Student: How can a small protein grip a site that mixes greasy patches with acidic loops and scattered lysines, without burying a charge in the wrong place? The target is agmatine deiminase from a flowering plant, and the binder is a 70-residue minibinder.

Target: MDMEGTPTSHGFYMPGEFESHSQTWLGWPERPDNWRNNAIPAQRVFVKVASAISKFEPVTVCASASQWSNARNQLPEHIRVVEMSMNDSWFRDTGPTFVVRKNSSSTSALDGKVAGIDWNFNSWGGIEHGCYQDWGHDLHVARKILEIEKLPRFPQSVILEGGSIHVDGEGTCLTTEECLLNKNRNPHLTKAQIDDVLKAYLGIKKVIWLPRGLYGDDDTNGHIDNLCCFVKPGVVMLSWTDDETDPQYDRSVEAFSVLSNTTDALGRSIQIIKLHIPGPLYMTDEEANGVLMVEFNKL

Starting binder: VDEYEFVVEDDDGDEFIVLVFPLWSRFRGGGERLRLIVIIIERSSDDDDDDKERLVGVLVIVFRRRRRRR

Co-folded model of the target and the binder:
């Protein structure tokens, strides 16, 4: 069912990722132009990731018709496997943004308490600057998930990937200017207009705009989910390096400065946990020098 | 590179287990890139002594690969 108006006008808001979930949806990697060795190594990683998440909540993995049996065979029996067409397997970005409200006048306890935002998607930058030339299947992922779950849909023409935003569930949204203000997303919208859309759709009061995302993230143009996330209200993890020669250092210091000089929507100072993810991983000269395909196959 | 884990704490002493799953991908424009799928699990420091864990978040971190090792 398509909802009229905005989620916020109906009392919906986006909960923090750290809050309880009813389930997690994942896409199954298959396309050989993204995933070396016919996606076999990527599939092994996705099995491990799905299995790890499934210790905490139900997991559904969507796989194409040609991959359904393969995914079923590799995934633990308790993980649901559903056939669904997709162009790639990044369901945070192509799936719905779920929103909730605490009170509903419905006679059903489940009716009206959960809905999904169906953002527009252009493959992280469209024909000229995006990752793919065809994303027609990805455009349908959010609506198909909402129909399977029997949840209301809020359609939205603004291009936005789920990885470009992160919220605390208490009125604060993190995002980057590099991504949402990129000309390859919504060149017809100003920062103020995008800010208003986020407030109207996510049930938030304050957007914290970081200038840039991770160094070298040309694929997403600096998604917030590559850089920084809330782990509870008032507390964020921020990707960090102490190596001043790493181009990421300036990006992390810049983000740290913005976060340190602002408050969240409730006026709280934000505690920042520096997440020391390994710096740029290096390959041996042999791995780099023309055995890229061969060396990665052996990984 | 295989998956690995480490622990960080907030100011209140709550522990966060960080699970890292390295993943190589190729995108438009050529070279393979390392991605890290990062699962964050909170371990409670309050309430009781059981080691209650809950899933906090999942991140994807993308690195451009450098040419040389140190």
């Amino acid at each position: 069912m398509d909802m009229e108006g905005t989620p916020t006008s109906h009392g919906f808001y986006m909960p923090g990722e750290f809050e309880s979930h009813s389930q997690t949806w994942l896409g199954w990697p298959e396309r050989p132009d993204n995933w070396r060795n016919n996606a076999i190594p990527a599939q092994r990683v996705f099995v491990k990731v799905a299995s790890a998440i499934s210790k905490f909540e139900p997991v559904t993995v969507c796989a194409s018709a040609s991959q359904w049996s393969n995914a079923r065979n590799q995934l633990p029996e308790h993980i649901r496997v559903v056939e669904m067409s997709m162009n790639d397997s990044w369901f945070r970005d192509t799936g719905p943004t779920f929103v909730v409200r605490k009170n509903s006048s419905s006679t059903s306890a489940l009716d009206g308490k959960v809905a999904g935002i169906d953002w527009n998607f252009n493959s992280w930058g469209g024909i000229e600057h995006g990752c793919y030339q065809d994303w027609g299947h990805d455009l349908h992922v959010a609506r198909k998930i909402l129909e399977i779950e029997k949840l209301p849909r809020f359609p939205q023409s603004v291009i936005l990937e789920g990885g470009s935003i992160h919220v605390d569930g208490e009125g604060t949204c993190l995002t980057t200017e590099e991504c949402l203000l990129n000309k390859n997303r919504n060149p017809h919208l100003t920062k103020a207009q995008i800010d208003d859309v986020l407030k109207a759709y996510l049930g938030i009061k304050k957007v914290i705009w970081l200038p840039r995302g991770l160094y070298g993230d040309d694929d997403t143009n600096g998604h917030i989910d590559n850089l920084c996330c809330f782990v509870k209200p008032g507390v964020v993890m921020l990707s960090w390096t102490d190596d001043e020669t790493d181009p990421q250092y300036d990006r992390s210091v810049e983000a740290f400065s913005v976060l340190s000089n602002t408050t969240d929507a409730l006026g709280r100072s934000i505690q920042i946990i520096k997440l020391h993810i390994p710096g740029p991983l290096y390959m041996t000269d042999e791995e780099a020098n023309g055995v890229l395909m061969v060396e990665f196959n052996k990984l | 590179v295989d998956e690995y884990e480490f622990v960080v704490e907030d100011d209140d002493g709550d522990e966060f287990i960080v699970l890292v799953f390295p993943l190589w991908s190729r995108f438009r424009g050529g070279g393979e890139r390392l991605r890290l799928i990062v699962i964050i699990i909170e371990r409670s420091s309050d309430d009781d002594d059981d080691d209650k864990e809950r899933l906090v978040g999942v991140l994807v971190i993308v690195f451009r690969r450098r040419r040389r090792r140190r």

Tutor: It has to match each patch with a suitable side chain. All structures and binding effects here are computed, and none is measured. Each mutant carries edits to the binder and is compared with the parent sequence, the best design so far.

Student: What does E3D+L23F do?

Tutor: Predicted binding stays about the same, so the parent sequence stands. The shorter D3 keeps the salt bridge to target K48. In the binder's second strand, F23 covers the same target residues as leucine, W35, A42 and V45, suggesting that this patch accepts either hydrophobic shape.

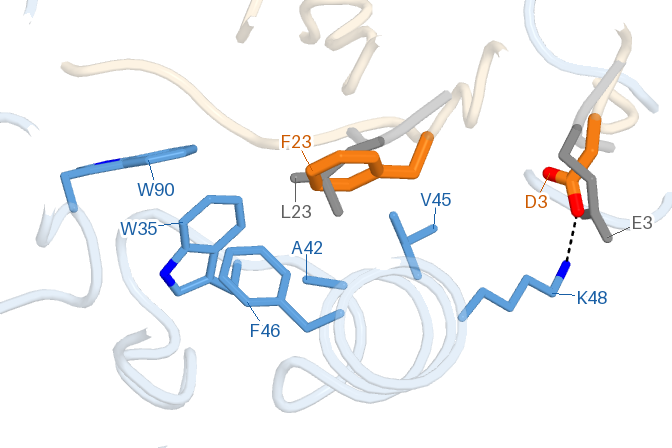
E3D+L23F near target W35, A42, V45 and K48, with old side chains gray, new ones orange and target residues blue. Each close-up shows one of several predicted models, with close polar atoms joined by dashes; only those that persist from model to model count as bonds in the text.

Student: And F6M+F21D+R64T?

Tutor: This is predicted to diminish binding. Binder F21 lies across target K48 and V49, whereas D21 trades that cover for a salt bridge to K48. M6 still meets target L275, and T64 hydrogen-bonds to the backbone of target G216. Lost nonpolar surface may outweigh the polar gains, but no edit is isolated.

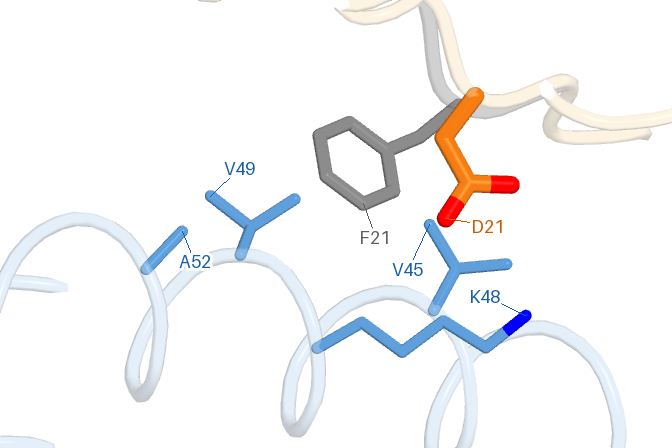
F21D beside target V45, K48, V49 and A52.

Student: What about E3D+R26F+E32L+R65N?

Tutor: It is predicted to boost binding and becomes the parent sequence. In the binder's loop, F26 gives up a hydrogen bond to target P32 but keeps the backbone pairing with N34 and contact with R36. L32 reaches target M283, a suitable partner for leucine. D3 keeps its salt bridge, and N65 is marginal. Removing an arginine beside target R36 may also help, though the edits share the credit.

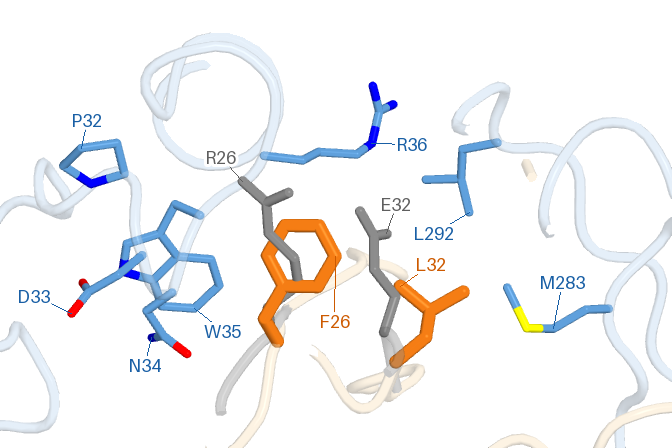
R26F and E32L with target P32, N34, R36 and M283.

Student: How does V1Y+F26W+L55T fare?

Tutor: It is predicted to diminish binding sharply, and the pose shifts. Y1 finds target L281 and E287, and T55 still touches target F56. W26, however, loses the backbone pairing with target N34, while neighboring binder F27 leaves target C131 and D219. The larger ring may dislodge this loop, although either other edit could contribute.

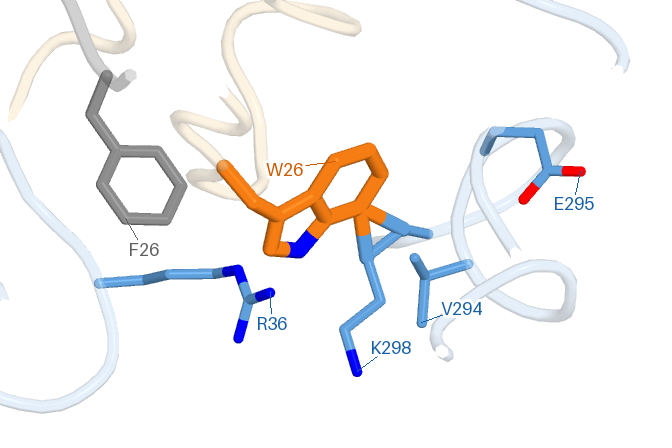
F26W near target R36, V294, E295 and K298, with the old binder laid onto the new pose.

Student: What happens with P22V+R28D+R68S?

Tutor: The prediction is that it diminishes binding. Binder R28 hydrogen-bonds to the backbone of target E128 and G130 and rests against C131, while D28 makes no lasting contact. Aspartate is short and cannot donate to backbone carbonyls, a plausible cause. Positions 22 and 68 have little contact before or after.

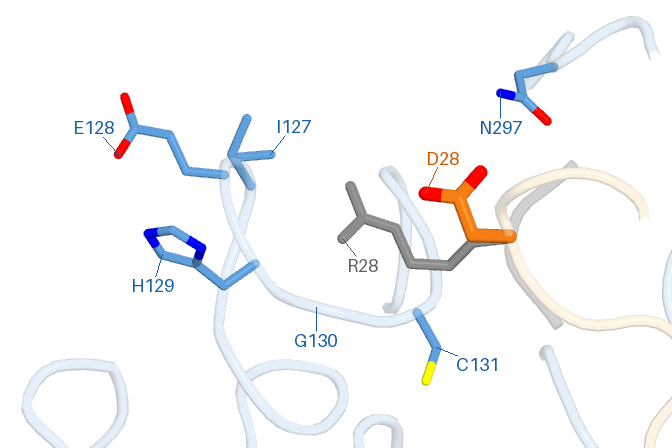
R28D by target E128, H129, G130 and C131.

Student: And P22L+E53F?

Tutor: These edits are also predicted to diminish binding. Old and new side chains alike only graze the target, at V45 for position 22 and F56 for position 53. Contacts fade elsewhere, including binder F63 with target L214, but the local contacts do not explain why.

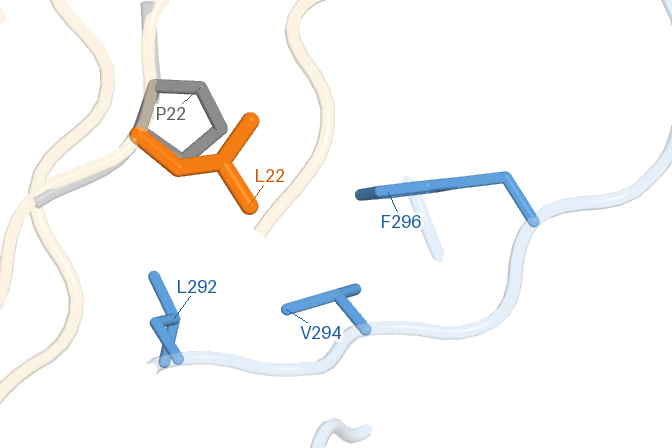
P22L with target L292, V294 and F296.

Student: What does W24F+D49G+F63M give?

Tutor: Little change in predicted binding, and it is not kept. F24 settles against target M283 and E287, which is more contact than the tryptophan makes in this parent sequence. M63 retains target I277 but loses L214, and position 49 stays off the interface. Gains and losses may cancel.

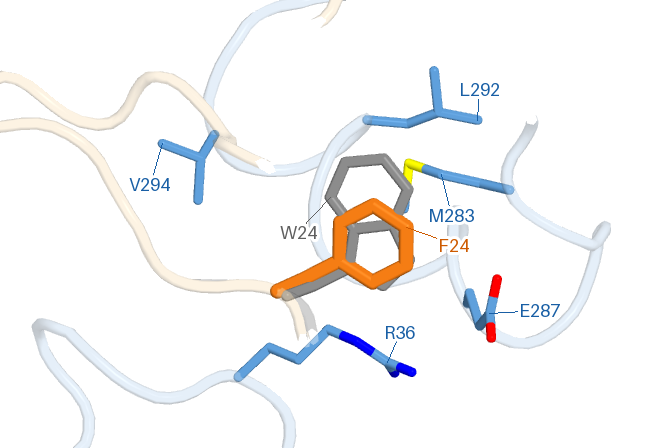
W24F near target R36, M283 and E287.

Student: How about F27M+R66S+R67Y+R70N?

Tutor: Binding is predicted to hold roughly level, so the parent sequence remains. M27 loses the phenylalanine's contacts with target C131 and D219, and S66 loses the arginine's with target P280 and Y282. Y67 only brushes target M283, and N70 stays free. The lost contacts seem dispensable, or are offset by new ones such as binder F26 with target W35.

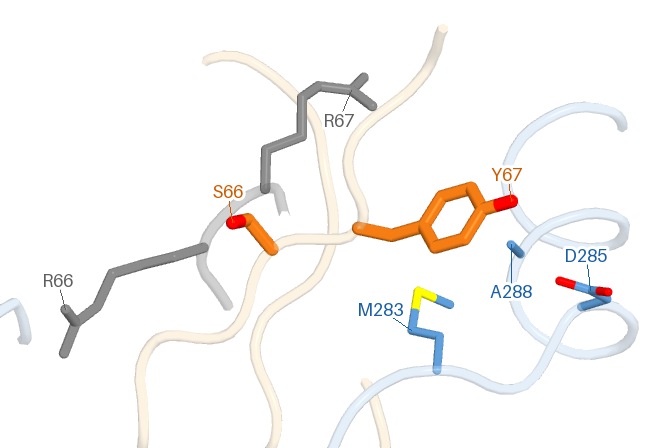
R66S and R67Y near target M283, D285 and A288, with the old binder laid onto the new pose.

Student: What about L23Q+E53D+R66K?

Tutor: That combination is predicted to diminish binding. Q23 occupies the leucine's place against target W35, A42 and V45, but brings a polar amide to a nonpolar patch. K66 loses target P280 and Y282, and D53 remains peripheral. Since S66 loses the same contacts in a neutral mutant, I suspect the cost of shielding glutamine from water.

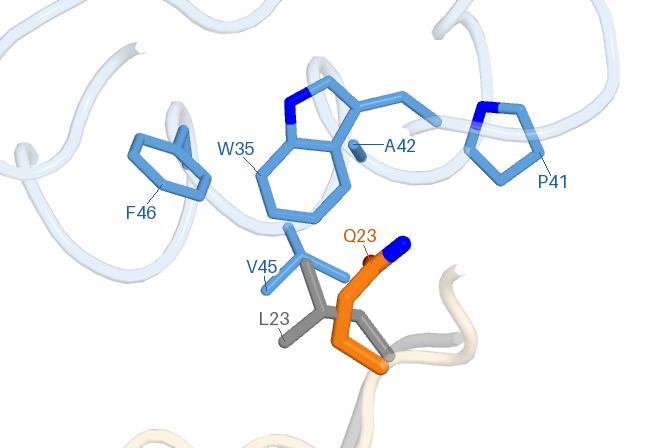
L23Q against target W35, A42 and V45.

Student: And F16Y+F63N+R66W?

Tutor: This mutant is predicted to boost binding, and it takes over as the parent sequence. Y16 preserves the ring's contacts with target V231, M237 and I273. N63 largely withdraws from target L214 and I277. In the binder's tail, W66 moves from the arginine's partners, target P280 and Y282, onto L281 and M283. A broad ring suits those greasy side chains, though its contribution is not isolated.

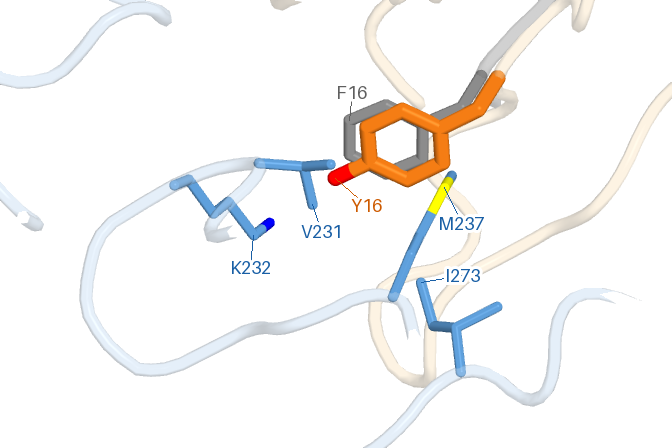
F16Y beside target V231, K232, M237 and I273.

Student: What does F21D+F27R+L59H do?

Tutor: It leaves predicted binding about where it is and is not carried forward. D21 again swaps target V49 for a salt bridge to K48, and R27 loses target D218 and D219. In the binder's fourth strand, H59 keeps the leucine's contacts with target D225 and C229 and adds hydrogen bonds to E17 and the D225 backbone. These may compensate, or F21D may simply cost little.

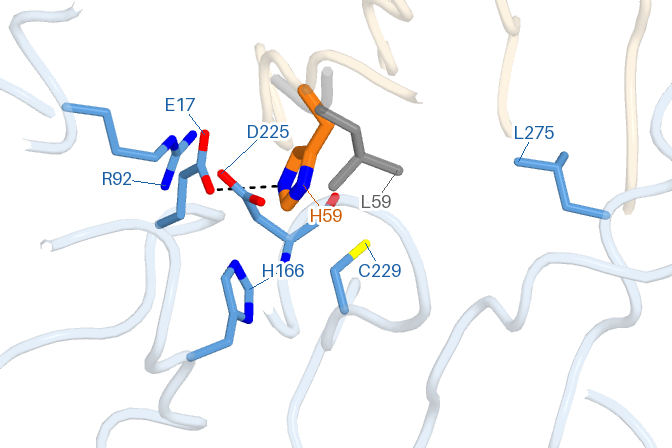
L59H among target E17, R92, D225 and C229.

Student: How does Y4L+I40K+I61L come out?

Tutor: It is predicted to diminish binding greatly. L4 loses the tyrosine's contact with target P278. Binder I40 sits against target V231 and M237, and K40 leaves them, as one might expect of a charge facing hydrophobic residues. L61 touches more than the isoleucine does, including target C229, M237 and L275, yet the extra contact does not rescue the mutant.

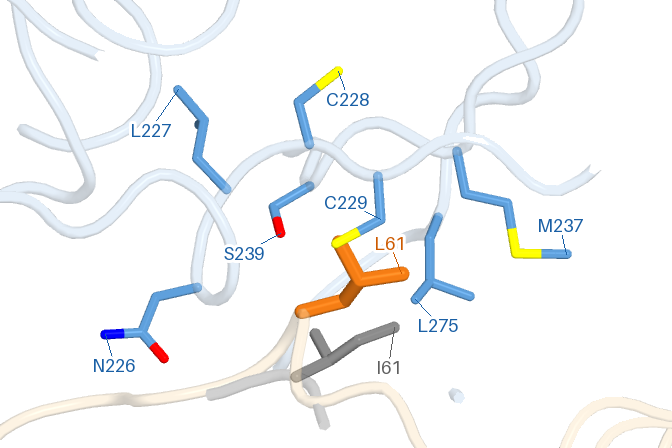
I61L near target C229, M237, S239 and L275, with the old binder laid onto the new pose.

Student: And I37E+V58L?

Tutor: Here too the edits are predicted to diminish binding by a large margin. Binder I37, in the third strand, rests on target V49, while E37 only skims V45, V49 and W90. L58 keeps the valine's backbone hydrogen bonds to target E17 and R92. A carboxylate in nonpolar surroundings is the likelier culprit, though leucine's bulk may matter.

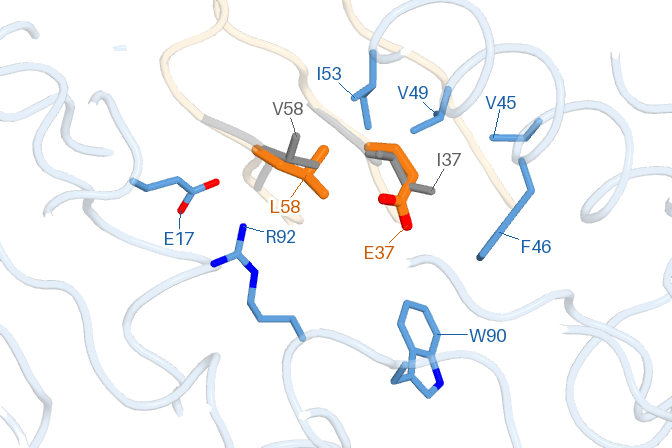
I37E and V58L with target E17, V45, V49, W90 and R92.

Student: What about R54E+I61L?

Tutor: The pair is predicted to diminish binding. Binder R54 hydrogen-bonds to the backbone of target F18, which glutamate cannot reproduce. L61 now meets target N226, but neighboring binder V62 loses its bond to that residue. Both mutants containing I61L fall behind, so either edit could be responsible.

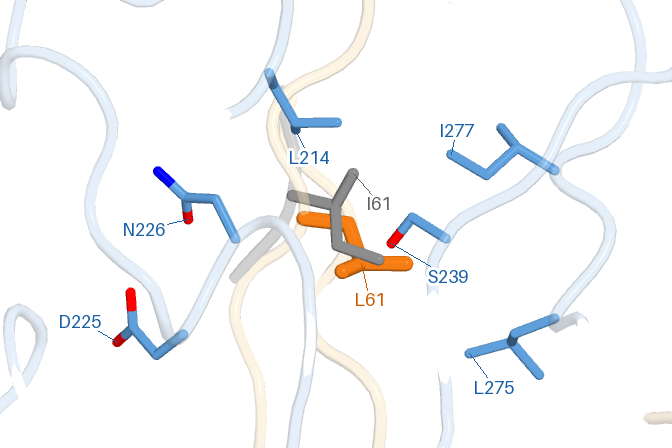
I61L near target L214, N226, S239 and I277.

Student: What comes of W24F+R28K?

Tutor: No real change in predicted binding, so it is set aside. F24 stays against target M283 and E287 but lacks the tryptophan's hydrogen bond to E287. Where R28 bonds to the backbone of target G130, K28 reaches the backbone of W124, H129, D218 and D219. A compact ammonium group suits such a cluster of carbonyls, though any benefit may be offset at position 24.

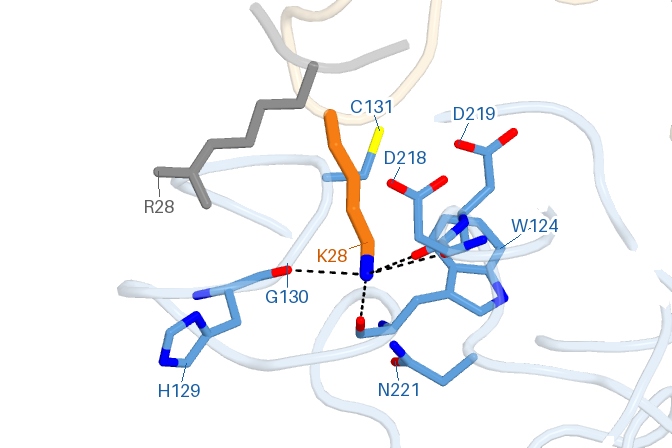
R28K among target W124, H129, G130, D218 and D219.

Student: And Y4F+R28K?

Tutor: This pairing is predicted to boost binding and becomes the parent sequence. K28 makes the same backbone bonds. In the binder's first strand, F4 keeps the tyrosine's contact with target P278 and adds L281, perhaps fitting better without the hydroxyl. The two K28 mutants differ at positions 4 and 24, so lysine alone cannot be credited.

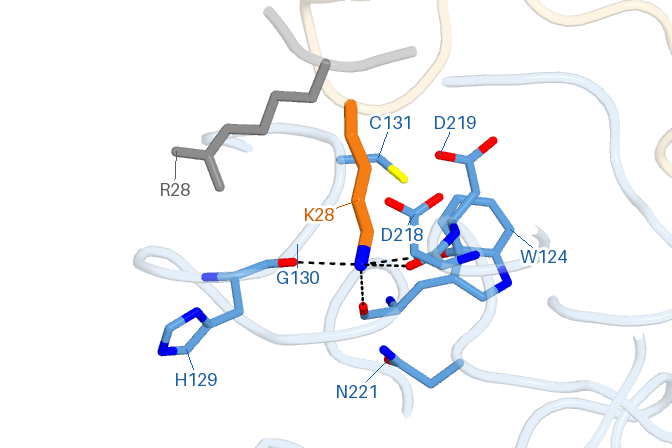
R28K with target W124, H129, C131, D218 and D219.

Student: What does L55E+R68L+R70F do?

Tutor: It is predicted to diminish binding. E55 still touches target F56, as leucine does, but puts a negative charge near target E17 and E57. L68 keeps target M283 while losing the arginine's salt bridge to E295, and F70 finds no partner. Repulsion and the lost charge pair are both plausible causes.

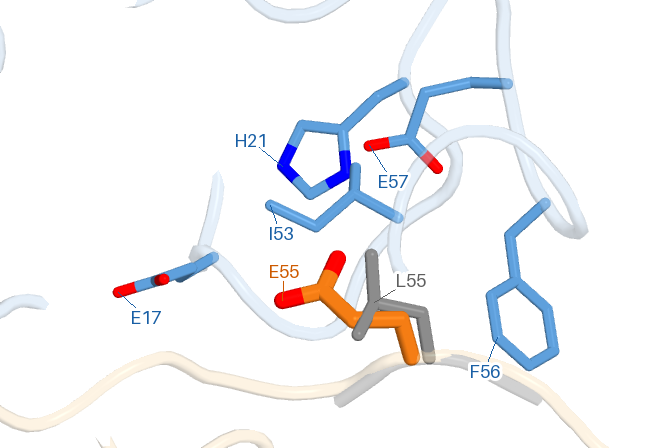
L55E near target E17, F56 and E57.

Student: Which design comes out best overall?

Tutor: The one carrying E3D+Y4F+F16Y+R26F+R28K+E32L+F63N+R65N+R66W. It is predicted to bind far better than the starting binder, with a confidently modelled interface.

Final binder: VDDFEFVVEDDDGDEYIVLVFPLWSFFKGGGLRLRLIVIIIERSSDDDDDDKERLVGVLVIVNRNWRRRR

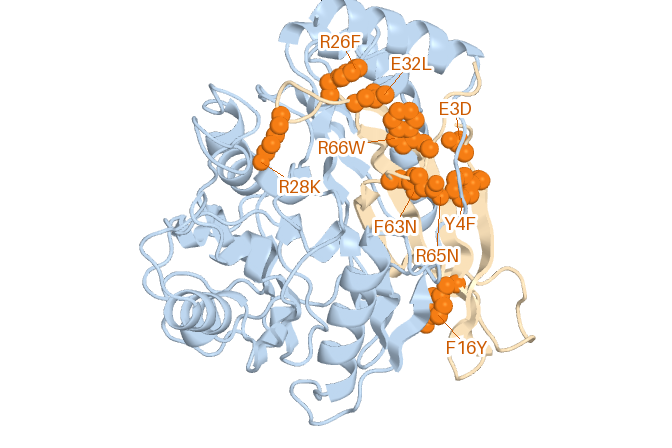
The final complex, with the target pale blue, the binder pale orange and side chains that differ from the start as orange spheres.

Student: So what does this target want from a binder?

Tutor: The predictions favor hydrophobic strands bordered by well-placed polar groups. Binder positions 23 and 37 want nonpolar side chains for the target patch around W35, V45 and V49, as do 16 and 40 around V231 and M237. Aromatic rings at 4 and 66 suit target P278, L281 and M283, and phenylalanine at 26 preserves the backbone pairing with target N34.

Among polar contacts, they favor lysine or arginine at binder position 28 for the target's backbone carbonyls, and the best design keeps arginines at 54 and 68. Its acids at 3, 10 and 14 pair with target K48 and K232, while its fourth strand makes backbone bonds to target F18, D225 and N226.

With the caution that edits come in groups, the predictions argue against charges at binder positions 37 and 40, glutamine at 23, acids at 28, 54 and 55, tryptophan at 26 and leucine at 61. They favor matching each patch's chemistry over simply adding contacts.